The target is the medium/long-chain acyl-CoA thioesterase YigI from Pseudomonadota.

Target sequence: MSVFEPRDPDWEARVRASFGRQPFMEHLGARIVHLAPGEVDLAMAHQPALTQQHGFFHAGSTASIADSAAGYAALSLYPPGTGVLTTEYKINLLNPARGDQLVARGRVIKPGRTLTICRADVFGLDDARETHVATALFSMICLEGMAD

Starting binder sequence: SRYLDYEEYQRFVDENLNGAEKAHMAAEEREARATAERLREVSRALRAAGGGSSPETLRDLERDLDDYFRVRQNYYLDVFLQLIQ

Here is the predicted structure of the unmutated complex.
């Protein structure tokens, strides 16, 4: 159960609509598999276009779902009529990105009116195996007057 | 659970890490300060582009930054400890 209170009563529909409008998430084949205030999990199935030369997910595709998961986790807590901007992150690639899919778990660590701090952890899954592929910390800025 | 306050964090680092490990965490702290400055610059630029930056908006950012260093340093300490296991 999330410990955060969303400032938009329509936060869930807002997040889902924004995600559905993002062409890059569609290009990656990403889908929402968990959603709660301050929490977003995105899953992305393995496909050749997303891989590096050894067949693992490319680090860029890994970072992309991490960023969106963290960003939407932050957006889920923002007031209506605002948006979110990732201003900086550092990603640590812990293990090769193997699996039938990657799941990025975006979590707000510290909410704020202007600055939100999020983490994302990316896991590669196949059958019962789980690999911790990456962890990242994000700085998010709330954009007033620029609806998402 | 909640992250350590900054004094607790510093005490943990001083008492439990060796010289090279302390240097690593000091580098993360320097990066935190640089990031905070970049966030101030970005915030001012975005508000100006959207119709200006207000004193209230900058005050909100400074309030949010009060906890930023604590949260960030705790996070990177946890990551670092996992990596050296």
């Amino acid at each position: 159960m999330s410990v955060f209170e969303p400032r938009d009563p329509d936060w869930e529909a807002r997040v889902r609509a924004s995600f559905g409008r993002q062409p890059f998430m569609e290009h990656l084949g990403a889908r929402i598999v968990h959603l709660a205030p301050g929490e977003v999990d995105l899953a992305m199935a393995h496909q050749p276009a997303l891989t590096q030369q050894h067949g693992f997910f490319h680090a860029g595709s890994t970072a992309s779902i991490a960023d969106s998961a963290a960003g939407y986790a932050a957006l889920s807590l923002y007031p209506p009529g605002t948006g979110v901007l990732t201003t900086e992150y550092k990603i640590n690639l812990l293990n090769p990105a193997r699996g039938d899919q990657l799941v990025a778990r975006g979590r707000v660590i510290k909410p704020g009116r202007t600055l939100t701090i999020c983490r994302a952890d990316v896991f590669g899954l196949d059958d019962a195996r789980e690999t911790h592929v990456a962890t990242a910390l994000f700085s998010m800025i709330c954009l007033e007057g620029m609806a998402d | 659970s909640r992250y350590l306050d900054y004094e607790e964090y510093q005490r943990f680092v001083d008492e439990n890490l060796n010289g090279a490990e302390k240097a690593h965490m000091a580098a993360e702290e320097r990066e935190a300060r640089a990031t905070a400055e970049r966030l101030r610059e970005v915030s001012r630029a975005l508000r100006a582009a959207g119709g200006g930056s207000s004193p209230e908006t900058l005050r909100d950012l400074e309030r949010d930054l009060d906890d930023y260093f604590r949260v960030r340093q705790n996070y990177y300490l946890d990551v670092f400890l996992q990596l050296i296991q």

All structures and judgments about binding here are predicted by computation, not measured.

The first mutant changes L to F at position 83, near the end of the binder's third helix, and is predicted to be neutral. The leucine rests against target L94, and the larger phenylalanine keeps that contact while also reaching target N92. The extra reach brings no evident benefit, so the starting design is kept.

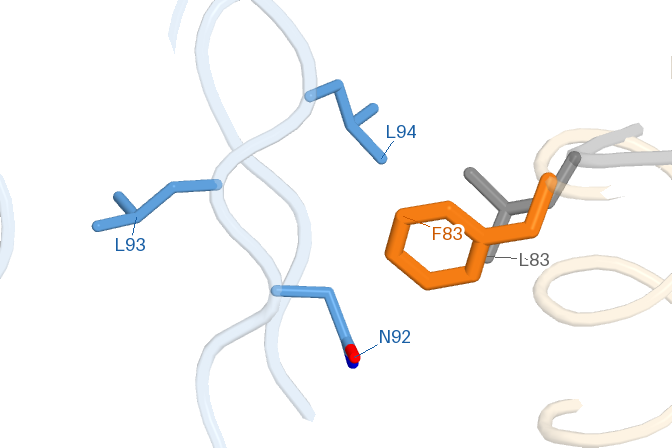
L to F at binder position 83, with the old side chain in gray, the new one in orange and target N92, L93 and L94 in blue. These views use one predicted model apiece and draw its polar contacts as dashes; only those that persist from model to model count as bonds in the text.

Changing D to L at position 64 together with Y to A at position 75, both in helix 3, is predicted to be severely damaging. Binder D64 hydrogen bonds to the backbone of target R113, T114 and L115. Binder Y75 lies against target R119, A136 and L137 and hydrogen bonds to T135 and the A136 backbone. Neither new side chain can form such bonds, but the mutant cannot be placed reliably on the target, and the blame cannot be divided. Both changes are dropped.

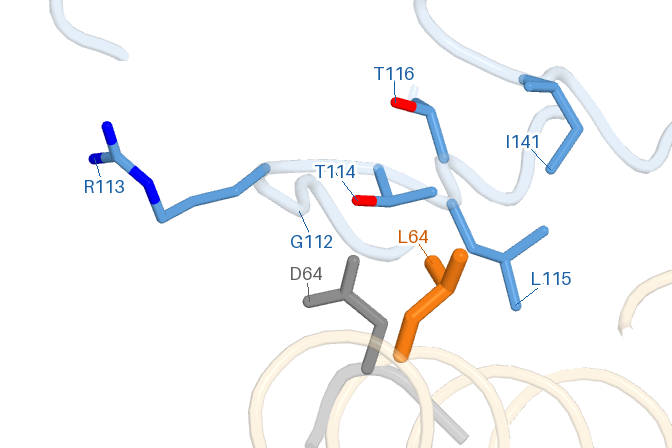
D to L at position 64, laid onto the earlier design's pose beside target G112, R113, T114 and L115.

With G to Q at position 52 and Y to F at position 68, the modelled interface improves. G52, in the binder loop between helices 2 and 3, has no lasting contact, whereas glutamine grazes target L143 and E144. In helix 3, Y68 meets target L115 and I117, while phenylalanine, lacking the hydroxyl, meets only I117. Either the longer loop side chain or the less polar ring could be responsible, and the gain comes despite binder R63 approaching the similarly charged target R113. This mutant becomes the best design so far.

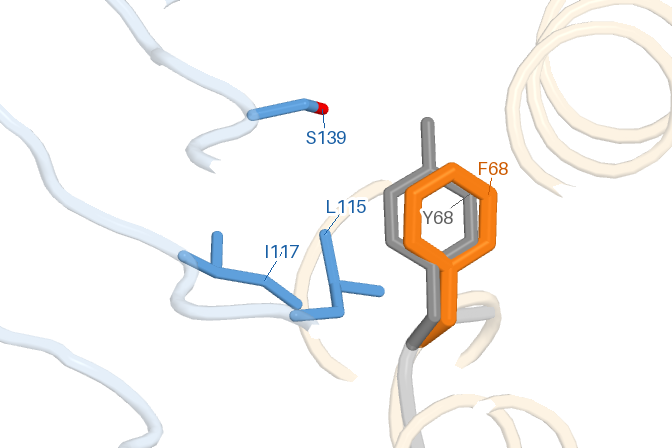
Y to F at position 68, with target L115, I117 and S139.

A change of Y to I at position 3, in the binder's N-terminal loop, is expected to hurt. Tyrosine leans on target I109, but the shorter isoleucine finds no consistent partner in this mutant, and binder V79 also loses touch with target N92. These losses plausibly explain the decline, and the change is not adopted.

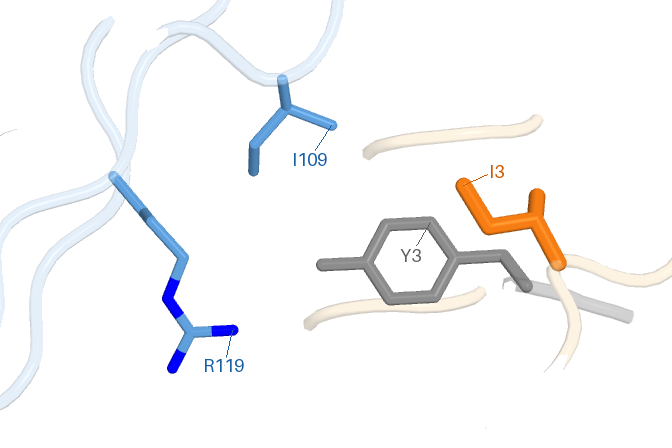
Y to I at position 3, with target I109 and R119.

The next mutant combines E to W at position 28 with Y to V at position 75, and the modelled interface deteriorates sharply. E28, in binder helix 2, forms a salt bridge with target K90 that tryptophan cannot make. Valine lacks the ring and hydroxyl with which Y75 engages the target strand from T135 to L137. No trustworthy bound arrangement emerges, so either loss may be the cause, and neither change is kept.

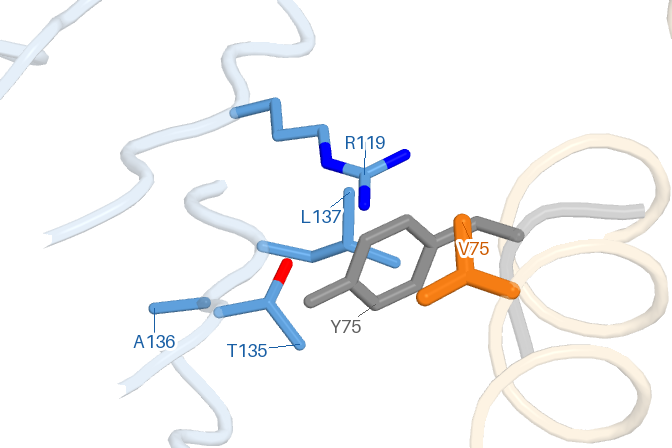
Y to V at position 75, with target R119, T135, A136 and L137.

Pairing L to Y at position 39 with D to S at position 64 is predicted to be strongly deleterious. L39 projects from binder helix 2 into a patch formed by target T87, L115, S139 and I141. Tyrosine may be too bulky there, and serine may be too short to replace D64 against the target backbone. These remain inferences, because the mutant's position on the target is uncertain. The best design so far stands.

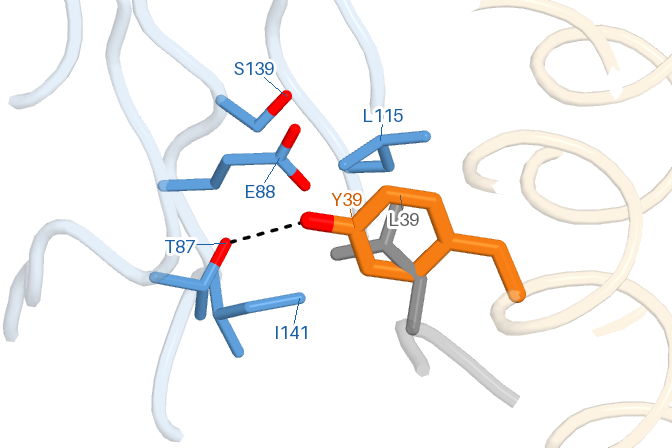
L to Y at position 39, with target T87, L115, S139 and I141.

A mutant carrying L to S at position 39 and D to E at position 60 is expected to hurt binding greatly. Serine removes most of the nonpolar surface that L39 offers to target L115 and its neighbours. Glutamate keeps the charge of D60, which sits in binder helix 3 against target R113, but lengthens the side chain. The first change is chemically more drastic, though without a dependable model of the complex both remain suspect. The pair is discarded.

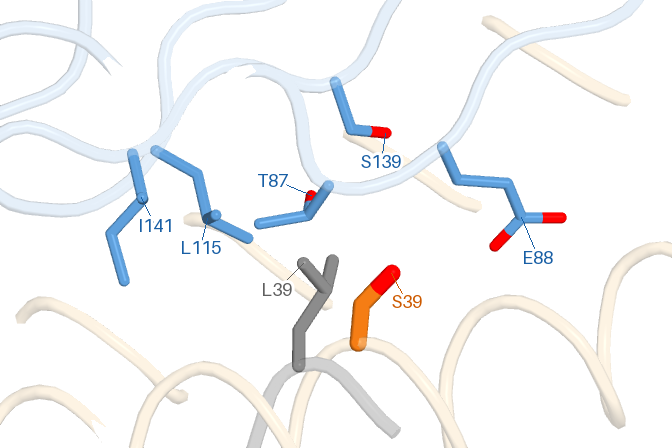
L to S at position 39, with target T87, L115, S139 and I141.

When Q to H at position 52 accompanies D to E at position 60, the modelled interface deteriorates. Histidine gives up the light contact of Q52 with target L143 and E144. Binder E60 stays against target R113 and forms a salt bridge with it, but also comes close to the negative target E144. Repulsion, the lost loop contact or both may outweigh the salt bridge, and the binder keeps Q52 and D60.

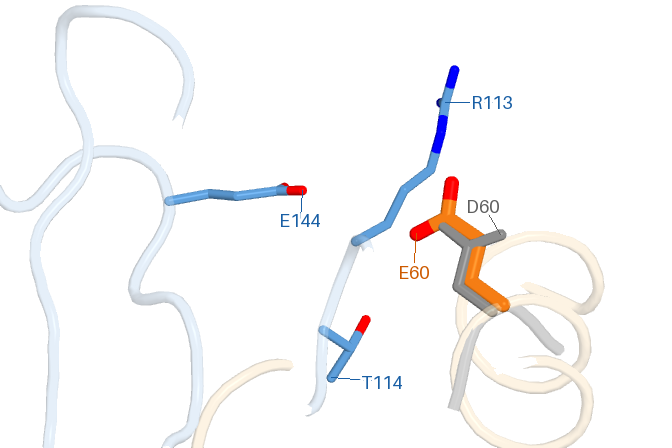
D to E at position 60, with target R113, T114 and E144.

Combining Y to I at position 3 with D to S at position 64 is predicted to be highly damaging. I3 only skims target I109. S64 still touches target L115 but loses the hydrogen bonds to the backbone of R113, T114 and L115. The binder shifts, and its L61 and L65 both come away from target L115. Since the change at position 3 costs less on its own in the same design, the loss of D64 probably adds much of the harm. This mutant is set aside.

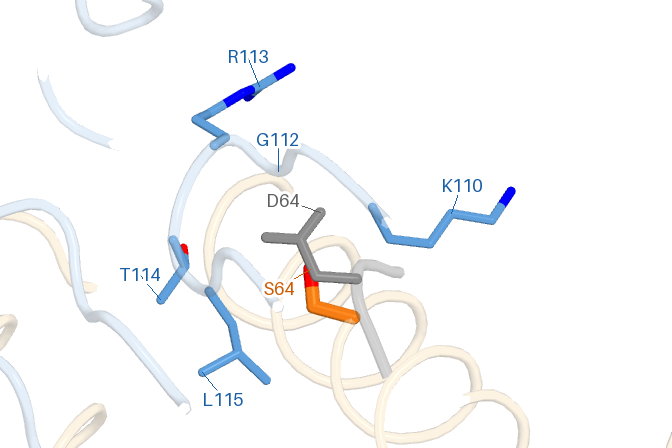
D to S at position 64, with target G112, R113, T114 and L115.

A single change of R to L at position 47, in helix 2, is predicted to be advantageous. Arginine has no persistent target contact, whereas leucine settles against target T114 and I141. Nearby contacts rearrange: binder L46 moves from target L143 to I141, binder L39 leaves I141, and binder T35 loses its hydrogen bond to target E88. Covering the nonpolar I141 with a hydrophobic side chain likely more than repays those losses. L47 joins the best design so far.

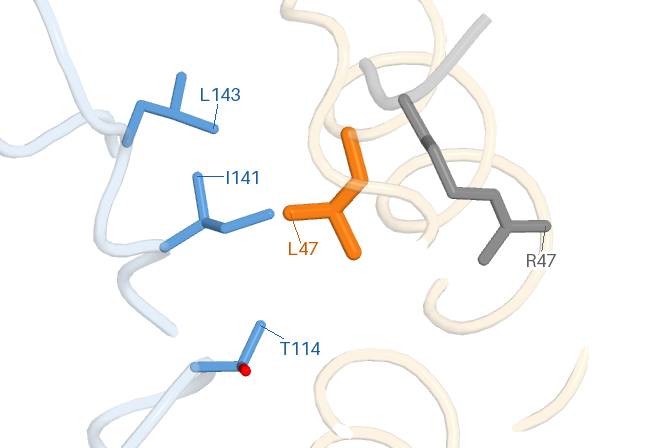
R to L at position 47, with target T114, I141 and L143.

Changing L to E at position 65 and R to L at position 72, both in helix 3, makes the modelled interface deteriorate badly. L65 sits against target L115, which glutamate hardly reaches, and a charge is generally costly beside such a nonpolar residue. L72 preserves the contact of R72 with target L137 but forfeits its salt bridge to target E88. Binder E28 and E31 also lose their salt bridges to target K90. New interactions, including a salt bridge from binder D78 to target R119, evidently do not compensate, and neither change goes forward.

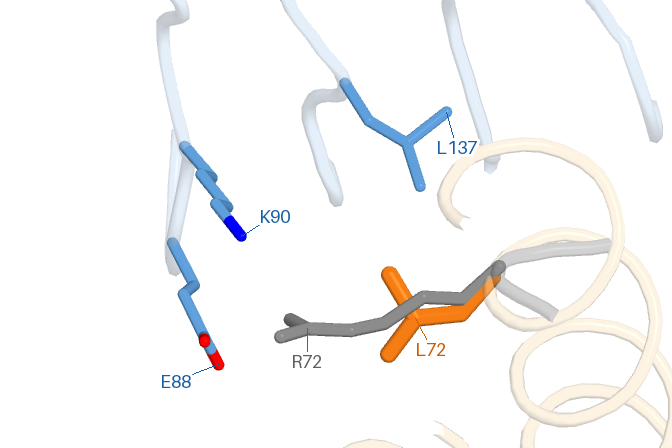
R to L at position 72, with target E88, K90 and L137.

The mutant with D to R at position 60 and L to Y at position 65 is predicted to be very deleterious. In the best design so far, D60 forms a salt bridge with target R113, so arginine would replace attraction with like charges. Tyrosine may crowd the place where L65 meets target L115. The complex is too uncertain to confirm either explanation, and both changes are rejected.

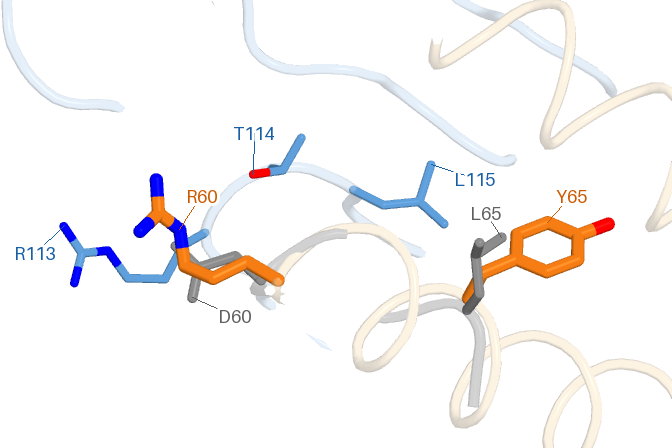
D to R at position 60 and L to Y at position 65, with target R113, T114 and L115.

Together, Y to I at position 3 and Y to D at position 76 are expected to help. In helix 3, Y76 merely lies against target K90, whereas aspartate forms a salt bridge with it. I3 this time maintains the contact with target I109. Binder R72 and Y75 also close in on K90, and V71 reaches target L137, although binder E31 loses its bridge to K90 and Y75 gives up its contact with target R119 and a hydrogen bond to T135. D76 is the likelier source of the gain, since I3 alone is unfavourable in an earlier design, but it is never tested separately. Both changes are carried forward.

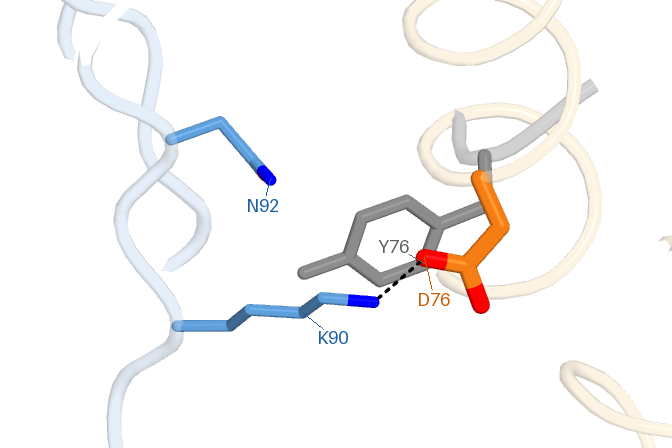
Y to D at position 76, with target K90 and N92.

A change of Q to E at position 82, near the end of helix 3, is predicted to be tolerated, with no clear gain. Glutamine brushes target L94, R119 and H132, while glutamate makes a hydrogen bond to H132. A bond at the rim of an interface competes with water, which may be why it adds so little. Q82 stays.

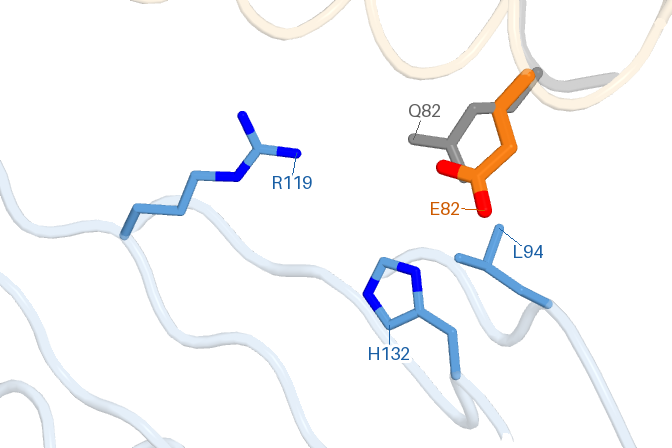
Q to E at position 82, with target L94, R119 and H132.

With D to H at position 60 and D to E at position 78, predicted binding is essentially unchanged. Histidine lies against target R113 as aspartate does, and either acid at position 78 of helix 3 forms a salt bridge with target R119. Each new residue appears to do the job of the old one, and the best design so far is retained.

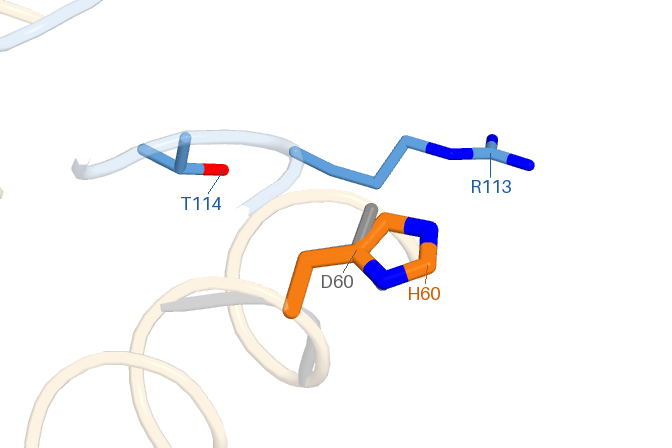
D to H at position 60, with target R113 and T114.

The combination of E to A at position 41 and Q to M at position 52 is predicted to be neutral. Position 41, in helix 2, makes no regular contact with either residue. Binder Q52 by now lies against target L143 and E144 and hydrogen bonds to the E144 backbone. Methionine keeps the packing without the bond, perhaps making up the difference with its nonpolar surface. Neither change is taken up.

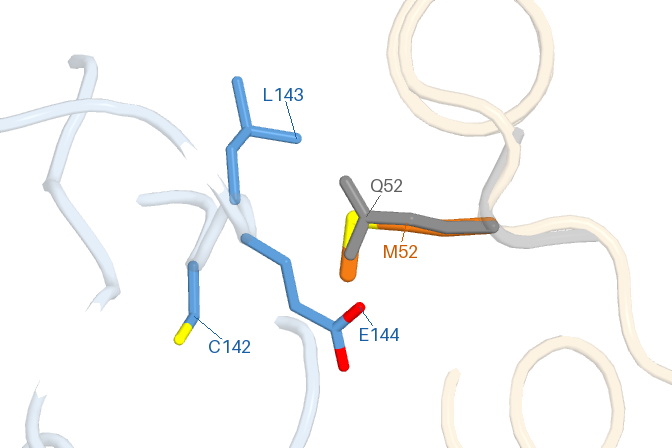
Q to M at position 52, with target C142, L143 and E144.

Changing V to I at position 71, in helix 3, is expected neither to help nor to hurt. Valine already touches target I109, I117 and L137, and isoleucine keeps these partners while extending to K110. The smaller branched side chain seems sufficient for this hydrophobic patch, so V71 remains.

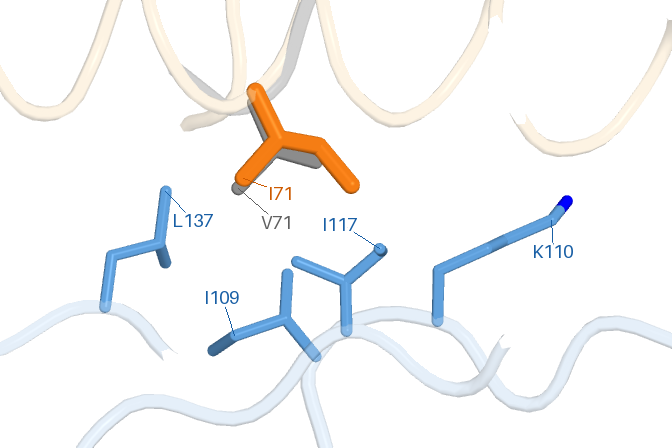
V to I at position 71, with target I109, K110, I117 and L137.

The best design overall carries Y to I at position 3, R to L at position 47, G to Q at position 52, Y to F at position 68 and Y to D at position 76. Its interface is modelled with confidence, and it is predicted to be a far better binder than the starting design.

Final binder sequence: SRILDYEEYQRFVDENLNGAEKAHMAAEEREARATAERLREVSRALLAAGGQSSPETLRDLERDLDDFFRVRQNYDLDVFLQLIQ

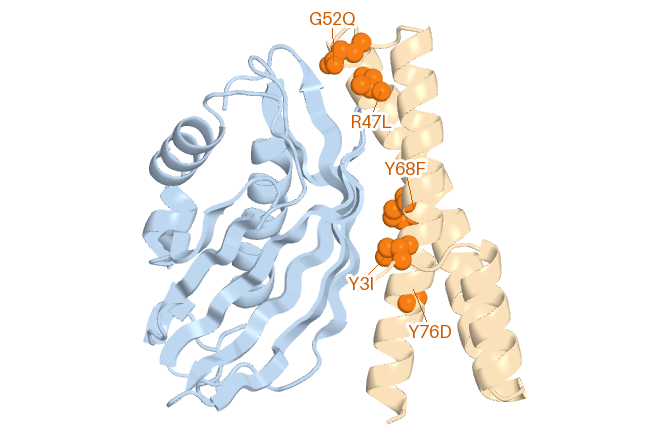
The whole final complex, with the target in pale blue, the binder in pale orange and the side chains that differ from the start as orange spheres.

Against YigI, the predictions favor a binder that covers the nonpolar side chains of the target's strands with hydrophobic residues. Leucines at binder positions 39, 61 and 65 gather around target L115, and those at 46 and 47 cover I141, with L47 the only gain traced to a single change. Binder F68 and V71 meet target I117, while Y75 offers a ring and a hydroxyl near the target strand from T135 to L137.

Around this core, the predictions favor well-placed polar groups. Aspartate at binder position 64 appears to anchor the target backbone from R113 to L115. Acids at positions 28 and 76 pair with target K90, an acid at 78 with R119, and arginine at 72 with E88. At position 52, glutamine or methionine can reach target L143 and E144. Binder positions 41, 71, 78, 82 and 83 accept the alternatives tried, as does position 60 with histidine.

The predictions argue against replacing binder D64 or Y75, putting polar or bulkier residues at 39 or 65, removing the charge at 28 or 72, or placing glutamate or arginine at 60, although each of these warnings rests on mutants with paired changes.